# Fitting an antibody Fv to the Tlp homolog

The starting design is an antibody Fv that lies across a largely helical surface of its target, the protein Tlp homolog from Bacillota. All structures and binding outcomes here are computed predictions, and none is measured in an experiment.

Target sequence: MAKPDNRADNEVHLQNHIDHTLANLREAEDYLDDHADEIPSDEKQAIEAKNDRRKSSINAFIAEKKDEARR

Starting design: VH: EVQLVQSGAEVKKPGSSVKVSCKASGGIFSYLAISWVRQAPGQGLEWMGVIRISRGTINYAQKFQGRVTITADESTSTAYMELSSLRSEDTAVYYCARIFAAAQYDFELIYWGQGTLVTVSS VL: NFMLTQPHSVSESPGKTVTISCTRSSGSIGDAEVQWYQQRPGSAPTTVIYDYSERPSGVPDRFSGSIDSSSNSASLTISGLKTEDEADYYCQSGDIDKGLVVFGGGTKLTVL

Folding the sequences together gives this model.
Amino acid sequence: MAKPDNRADNEVHLQNHIDHTLANLREAEDYLDDHADEIPSDEKQAIEAKNDRRKSSINAFIAEKKDEARR
Amino acid sequence: EVQLVQSGAEVKKPGSSVKVSCKASGGIFSYLAISWVRQAPGQGLEWMGVIRISRGTINYAQKFQGRVTITADESTSTAYMELSSLRSEDTAVYYCARIFAAAQYDFELIYWGQGTLVTVSS
Amino acid sequence: NFMLTQPHSVSESPGKTVTISCTRSSGSIGDAEVQWYQQRPGSAPTTVIYDYSERPSGVPDRFSGSIDSSSNSASLTISGLKTEDEADYYCQSGDIDKGLVVFGGGTKLTVL
């Protein structure tokens, strides 16, 4: 039997993931914007790749959240 | 080049305190988060706490709450861990470790110091 | 807090493949990223996998990481085993809400 709160819990979990991923993305972008020339190149590349993954995850979470809201 | 260089080995008596340093180079120190991890002989890795320098936040593992103090000095790019009321079971290698960048919700420990042996004996 | 559980030891022959499991006791393995560390005797840990499956520069591609949501676990897989892979291996994740780092108990890999 489905629990009455599952949709609300799923939407909150998705929003928390969006918020945490956005916060991490903003911090890492600020670091790169302010200090890219001072960061070791392999660390810079790893942070840039991680930011690409963060952007993809945010888009996926937003799309999933929209699908949950329409149901 | 990212490097974490720790202070040298120490021999301590029970009841005393130890303060281990971790000098960071590479990256911008104020953007770092520095964790402290210890390893008793023959045992696993045990997390002690973290300082997120720019946020000014510190989180301690419950086991060490009240005995551990983690600090940072931005002018020397150095983090410190002080453990008080030492006991023989505090004999361990103490490591510092950091993430790629100080993101609030990241917990990876990518770069590790060489370790500092602290021996507590009478 | 949650715990991360690893087998105490695993062994396998050179050239073969080994998988080390890391099972999360509560919450989802997908809630926070999983790292894997290698520690040879007398040495500091080094990172072999971060963010579930990413390899740092210099780590050979025979090291791979994965997760399985149905068993609530992460796995480190080492193919083409070499004697130099003999080490202790630790998984690690975080408790995002409490800001805590969590380590697994470690696995001793023996290459016979």

Numbering is sequential along each chain, not an antibody scheme. Binder residues carry VH or VL, and all others belong to the target.

CDR-H3 occupies the middle of the site, with VH Y105 against target H20, A23 and N24, and VH F100 against A46 and I47. On one side, VH I28 and VH Y31 meet target Y31 and H35. On the other, acidic residues from both chains face K50, R53 and R54.

Each round changes the reference, the best design so far, and is compared with it. Changes carry forward only when they score above it.

## CDR-H3 and its neighbours around target N24

Problem: What does VH A103V do in round 1?

Solution: It is predicted to be harmless, with no gain. Alanine touches target N24, and the larger valine also reaches E27 and A28. There seems to be room here, but little reward for filling it.

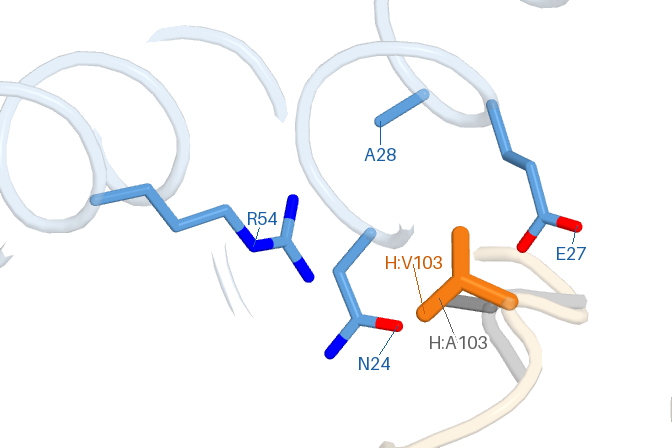
VH A103V beside target N24, E27, A28 and R54, with the old side chain gray, the new one orange and target residues blue. Each close-up shows one of several predicted models, with close polar atoms joined by dashes; the text goes by what most predictions agree on, which may be fewer bonds.

Problem: How does VH D106Y fare in round 2?

Solution: Predicted affinity decreases. Aspartate hydrogen-bonds to target N24 and forms salt bridges with K50 and R54, whereas tyrosine finds no lasting partner. VH F100 also loses I47. A bulky neutral ring probably cannot replace a compact negative charge beside these basic residues.

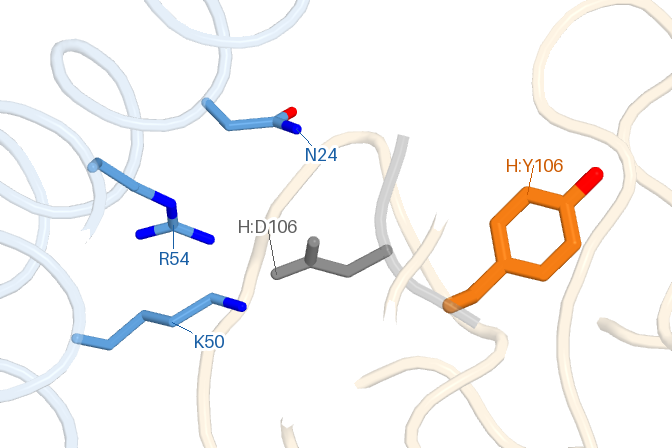
VH D106Y with target N24, K50 and R54.

Problem: What follows from pairing VH Y31L with VH Y105S in round 3?

Solution: The pair scores below the reference. Leucine keeps target H35 but loses Y31, while serine hydrogen-bonds to N24 but gives up packing against H20, A23 and N24. The binder shifts, bringing VH A102 into contact and drawing VH I28 off target Y31 and H35. Lost aromatic surface is a plausible cause, though neither change is isolated.

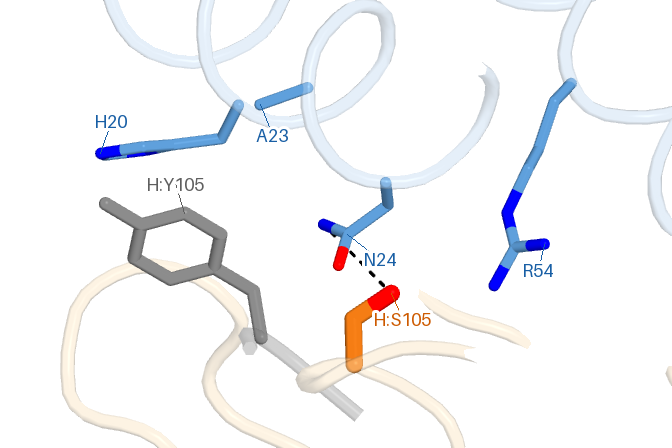
VH Y105S with target H20, A23, N24 and R54.

Problem: Round 4 combines VH R55Y, VH D106Y and VL E33D. What is the effect?

Solution: The combination is expected to hurt. VH Y55 replaces a salt bridge to target E27 with a hydrogen bond, and VL D33 preserves the pairing with K50. VH Y106 again loses the aspartate's links to N24, K50 and R54, which may be explanation enough given round 2.

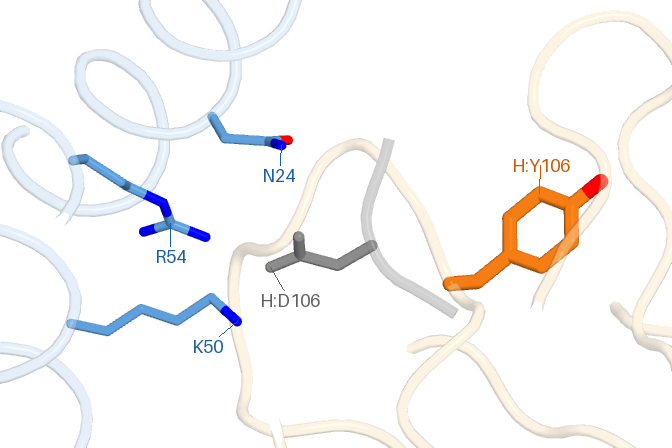
VH D106Y with target N24, K50 and R54.

## Along the target helix from E43 to R54

Problem: What happens with VH G27E and VL D51R in round 5?

Solution: Predicted affinity decreases sharply, and the binder cannot be placed reliably. VL D51 pairs with target K50 and R53 in the reference, so arginine may be repelled. VH G27 only grazes target Y31 and P40, but replacing glycine could also strain its loop.

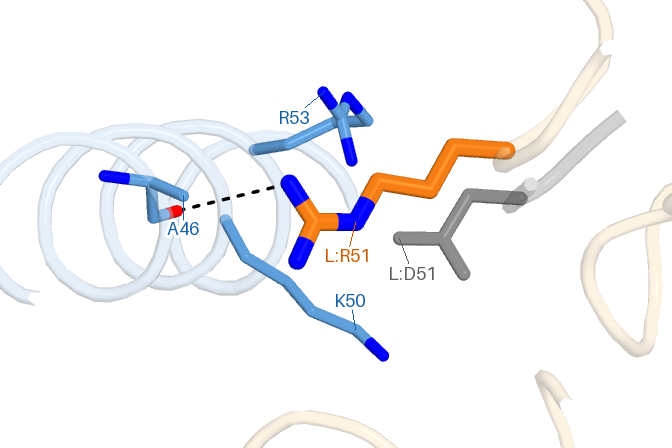
VL D51R with target A46, K50 and R53.

Problem: How do VH G27D, VH D106K and VH Y111L perform in round 6?

Solution: They score far below the reference, again without a dependable structure. The original glycine and tyrosine hardly meet the target. Lysine in place of the aspartate facing K50 and R54 suggests charge repulsion, although the other changes may contribute.

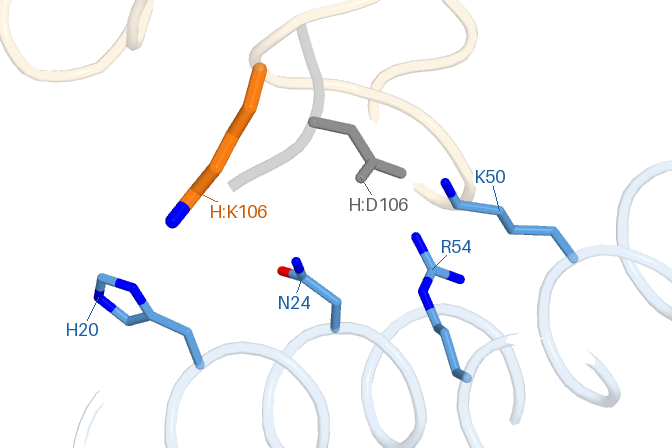
VH D106K with target H20, N24, K50 and R54.

Problem: Does VH F100M make a difference in round 7?

Solution: It scores about level with the reference. Methionine rests against target A46 and I47 as phenylalanine does, suggesting that this nonpolar patch does not require a ring.

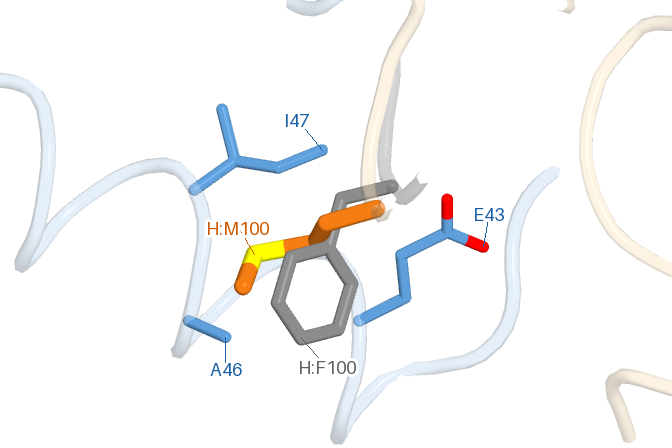
VH F100M with target E43, A46 and I47.

Problem: What comes of VH Y105Q, VL D51W and VL E54D in round 8?

Solution: Together they are expected to reduce affinity. Glutamine only brushes target H20 and N24, where tyrosine fits closely. Tryptophan lies along K50, R53 and R54 but forfeits the aspartate's salt bridges, while VL D54 still pairs with R53. Lost packing and lost charge could both matter.

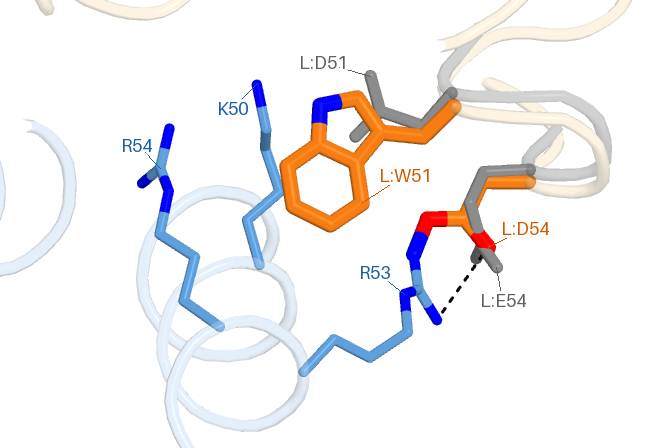
VL D51W and VL E54D with target K50, R53 and R54.

## The VH loops and the edge of CDR-L3

Problem: Where does VH R55N leave the design in round 9?

Solution: Predicted affinity increases, and this becomes the reference. Arginine forms a salt bridge with target E27, whereas asparagine has no persistent contact, so the contacts do not explain the gain. Possibly the bridge does not repay the cost of immobilising arginine and stripping away its water.

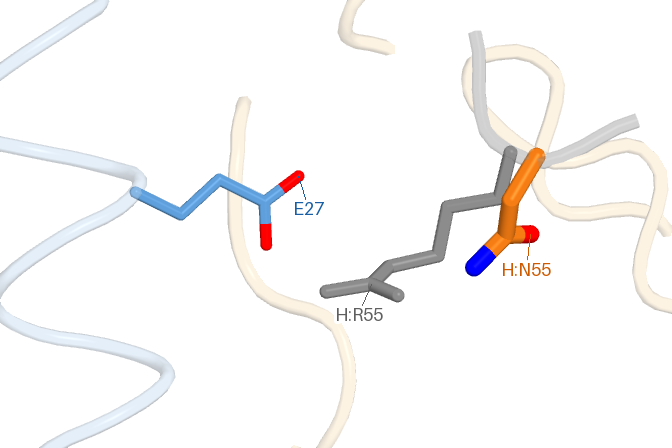
VH R55N with target E27.

Problem: What do VH I28L and VH F100H do in round 10?

Solution: They are predicted to be very harmful. Leucine still meets target Y31, H35 and E38, but the backbone hydrogen bond to Y31 disappears. Histidine touches only A46, where phenylalanine in this reference covers E43, A46 and I47, and VL D51 loses its bridge to K50. Altered branching and a more polar ring may each disturb the fit.

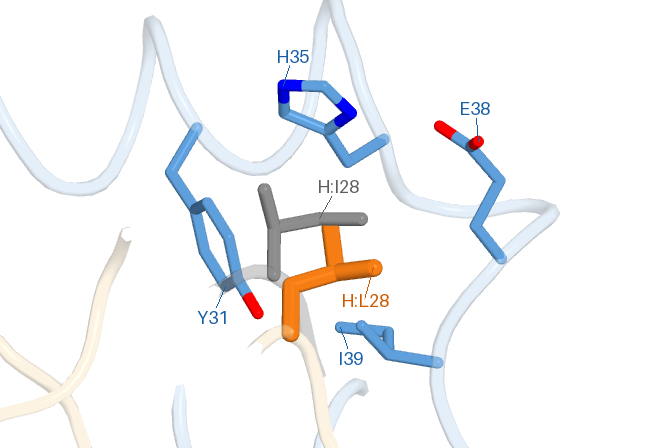
VH I28L with target Y31, H35, E38 and I39.

Problem: Round 11 brings VH Y31W, VH D106N and VL D97V. How does it compare?

Solution: It scores below the reference. Tryptophan adds contact with target D30 and a hydrogen bond to H35, and valine loses only a faint touch on H20. Asparagine hydrogen-bonds to N24 and R54 but cannot form the aspartate's salt bridges, making the missing charge a likely contributor.

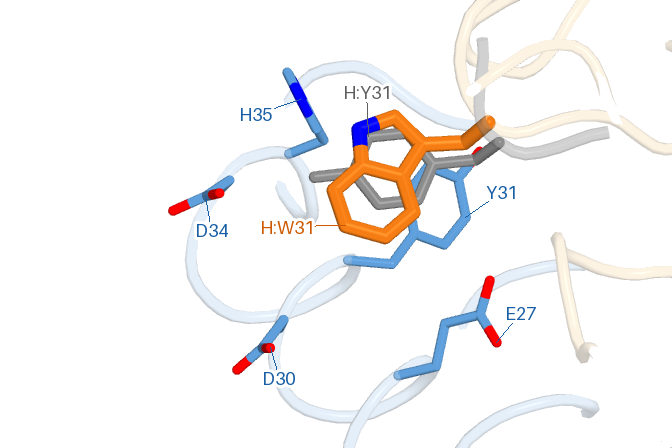
VH Y31W with target E27, D30, Y31, D34 and H35.

Problem: What results from VH D106R and VL D97M in round 12?

Solution: The pair is expected to reduce affinity greatly, and no trustworthy placement emerges. VL D97 scarcely reaches target H20, so suspicion falls on the arginine. As in round 6, a positive charge replaces the acidic partner of K50 and R54.

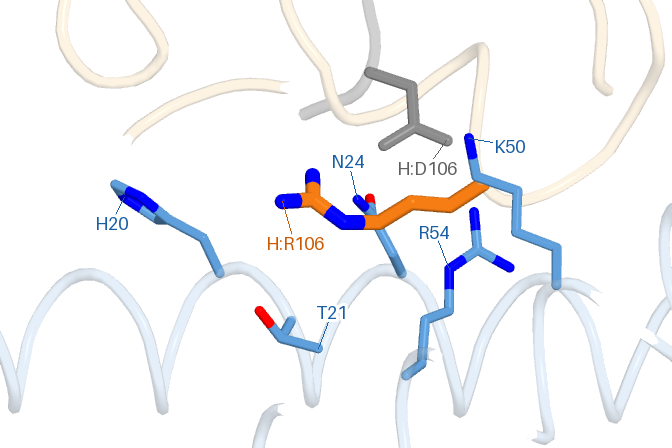
VH D106R, laid onto the reference pose, with target H20, T21, N24, K50 and R54.

## VH position 100 and the CDR-L2 region

Problem: How does VH F100Y fare in round 13?

Solution: It is predicted to be harmful. Tyrosine meets target E43, A46 and I47 just as phenylalanine does, so the contacts offer no clear reason. The added hydroxyl may be costly to bury in this arrangement.

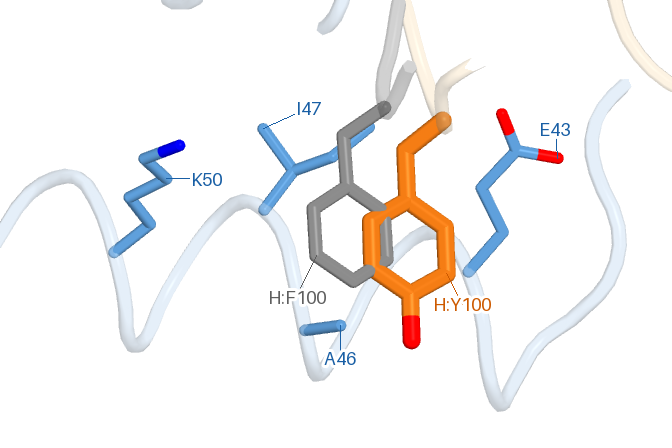
VH F100Y with target E43, A46, I47 and K50.

Problem: What if VH F100Y comes with VL Y50E and VL E54W, in round 14?

Solution: The set is expected to enhance affinity and becomes the reference. At framework position VL 50, a tyrosine that hardly reaches the target gives way to a glutamate bridging to R53. VL W54 keeps contact with R53 but loses its own bridge. VH Y100 now sits against A46 and K50, and VH V2, VH I28 and VH Y31 gain contacts. Since VH F100Y alone scores lower, the VL changes probably supply the benefit, perhaps through the relocated charge.

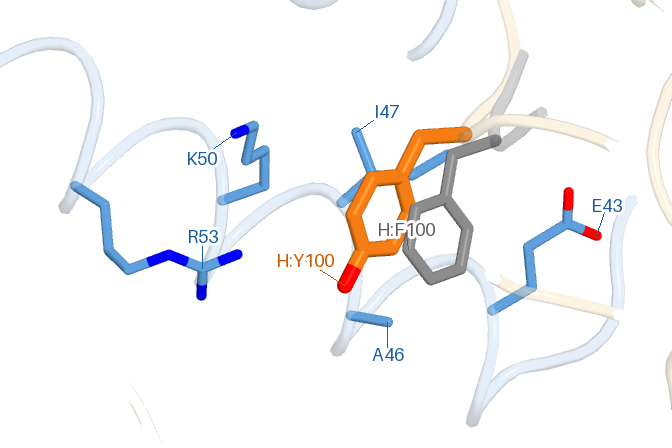
VH F100Y with target E43, A46, I47, K50 and R53.

Problem: What is the effect of VH Y100S and VL W54E in round 15?

Solution: The pair scores above the reference and is carried forward. Serine only skims target E43, I47 and K50, while neighbouring VH A101 gains I47. The restored glutamate touches S57 as well as R53 and hydrogen-bonds to S56, and CDR-L1 reaches H13. Some links disappear, including VH D106 to N24 and the VL D51 bridge to K50. Removing bulky rings may let the Fv settle differently.

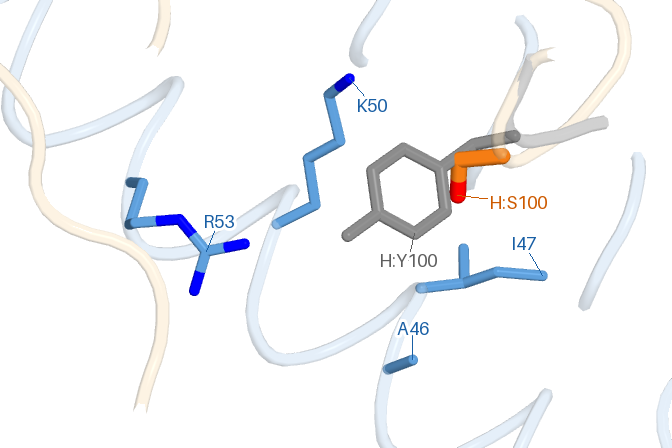
VH Y100S with target A46, I47, K50 and R53.

Problem: What does VL E54W do by itself in round 16?

Solution: Predicted affinity decreases. Tryptophan retains target R53 but loses S56 and S57. VL D51 regains K50 at the expense of H17 and S57, and VL Y52 leaves F61. Glutamate is thus favored in this setting, probably because it suits the polar surface around the serines.

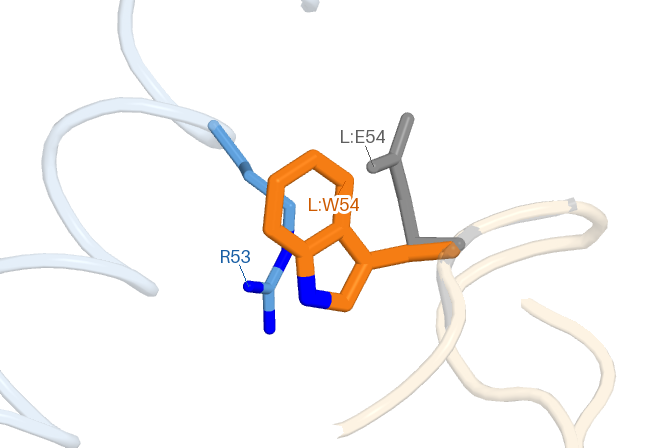
VL E54W with target R53, the previous binder laid onto the new pose.

## The whole interface

The best design comes from round 15 and scores far above the start, with a confidently predicted interface. It carries VH R55N, VH F100S and VL Y50E.

Final design: VH: EVQLVQSGAEVKKPGSSVKVSCKASGGIFSYLAISWVRQAPGQGLEWMGVIRISNGTINYAQKFQGRVTITADESTSTAYMELSSLRSEDTAVYYCARISAAAQYDFELIYWGQGTLVTVSS VL: NFMLTQPHSVSESPGKTVTISCTRSSGSIGDAEVQWYQQRPGSAPTTVIEDYSERPSGVPDRFSGSIDSSSNSASLTISGLKTEDEADYYCQSGDIDKGLVVFGGGTKLTVL

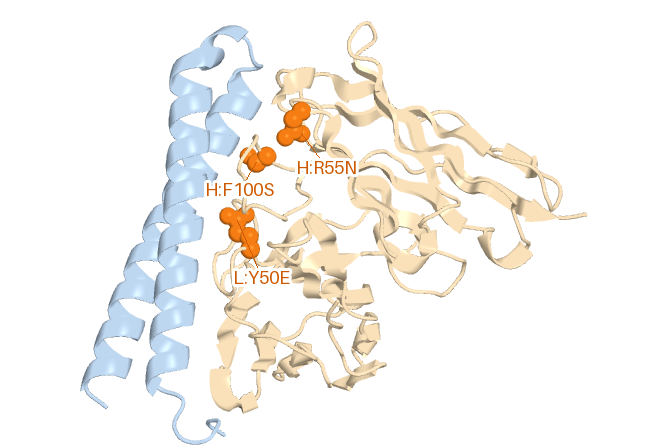
The final complex, with the target pale blue, the binder pale orange and side chains that differ from the start as orange spheres.

The predictions favor acidic side chains facing target K50, R53 and R54. Aspartate at VH 106 has the clearest support, since every variant replacing it scores lower. VH E108 and VL E50 complete the pairing, while VL D51 and VL E54 hydrogen-bond to nearby serines. Designs keeping VH I28 and VH Y31 against target Y31 and H35, and VH Y105 against H20 and A23, also fare better, though that evidence comes from combined changes.

Elsewhere, the predictions prefer asparagine to arginine at VH 55 and accommodate a small serine at VH 100 alongside glutamates at VL 50 and VL 54. They argue against adding bulk merely to gain contact, against tryptophan at VL 54 in the final setting, and most strongly against combinations that put a positive charge at VH 106 or VL 51.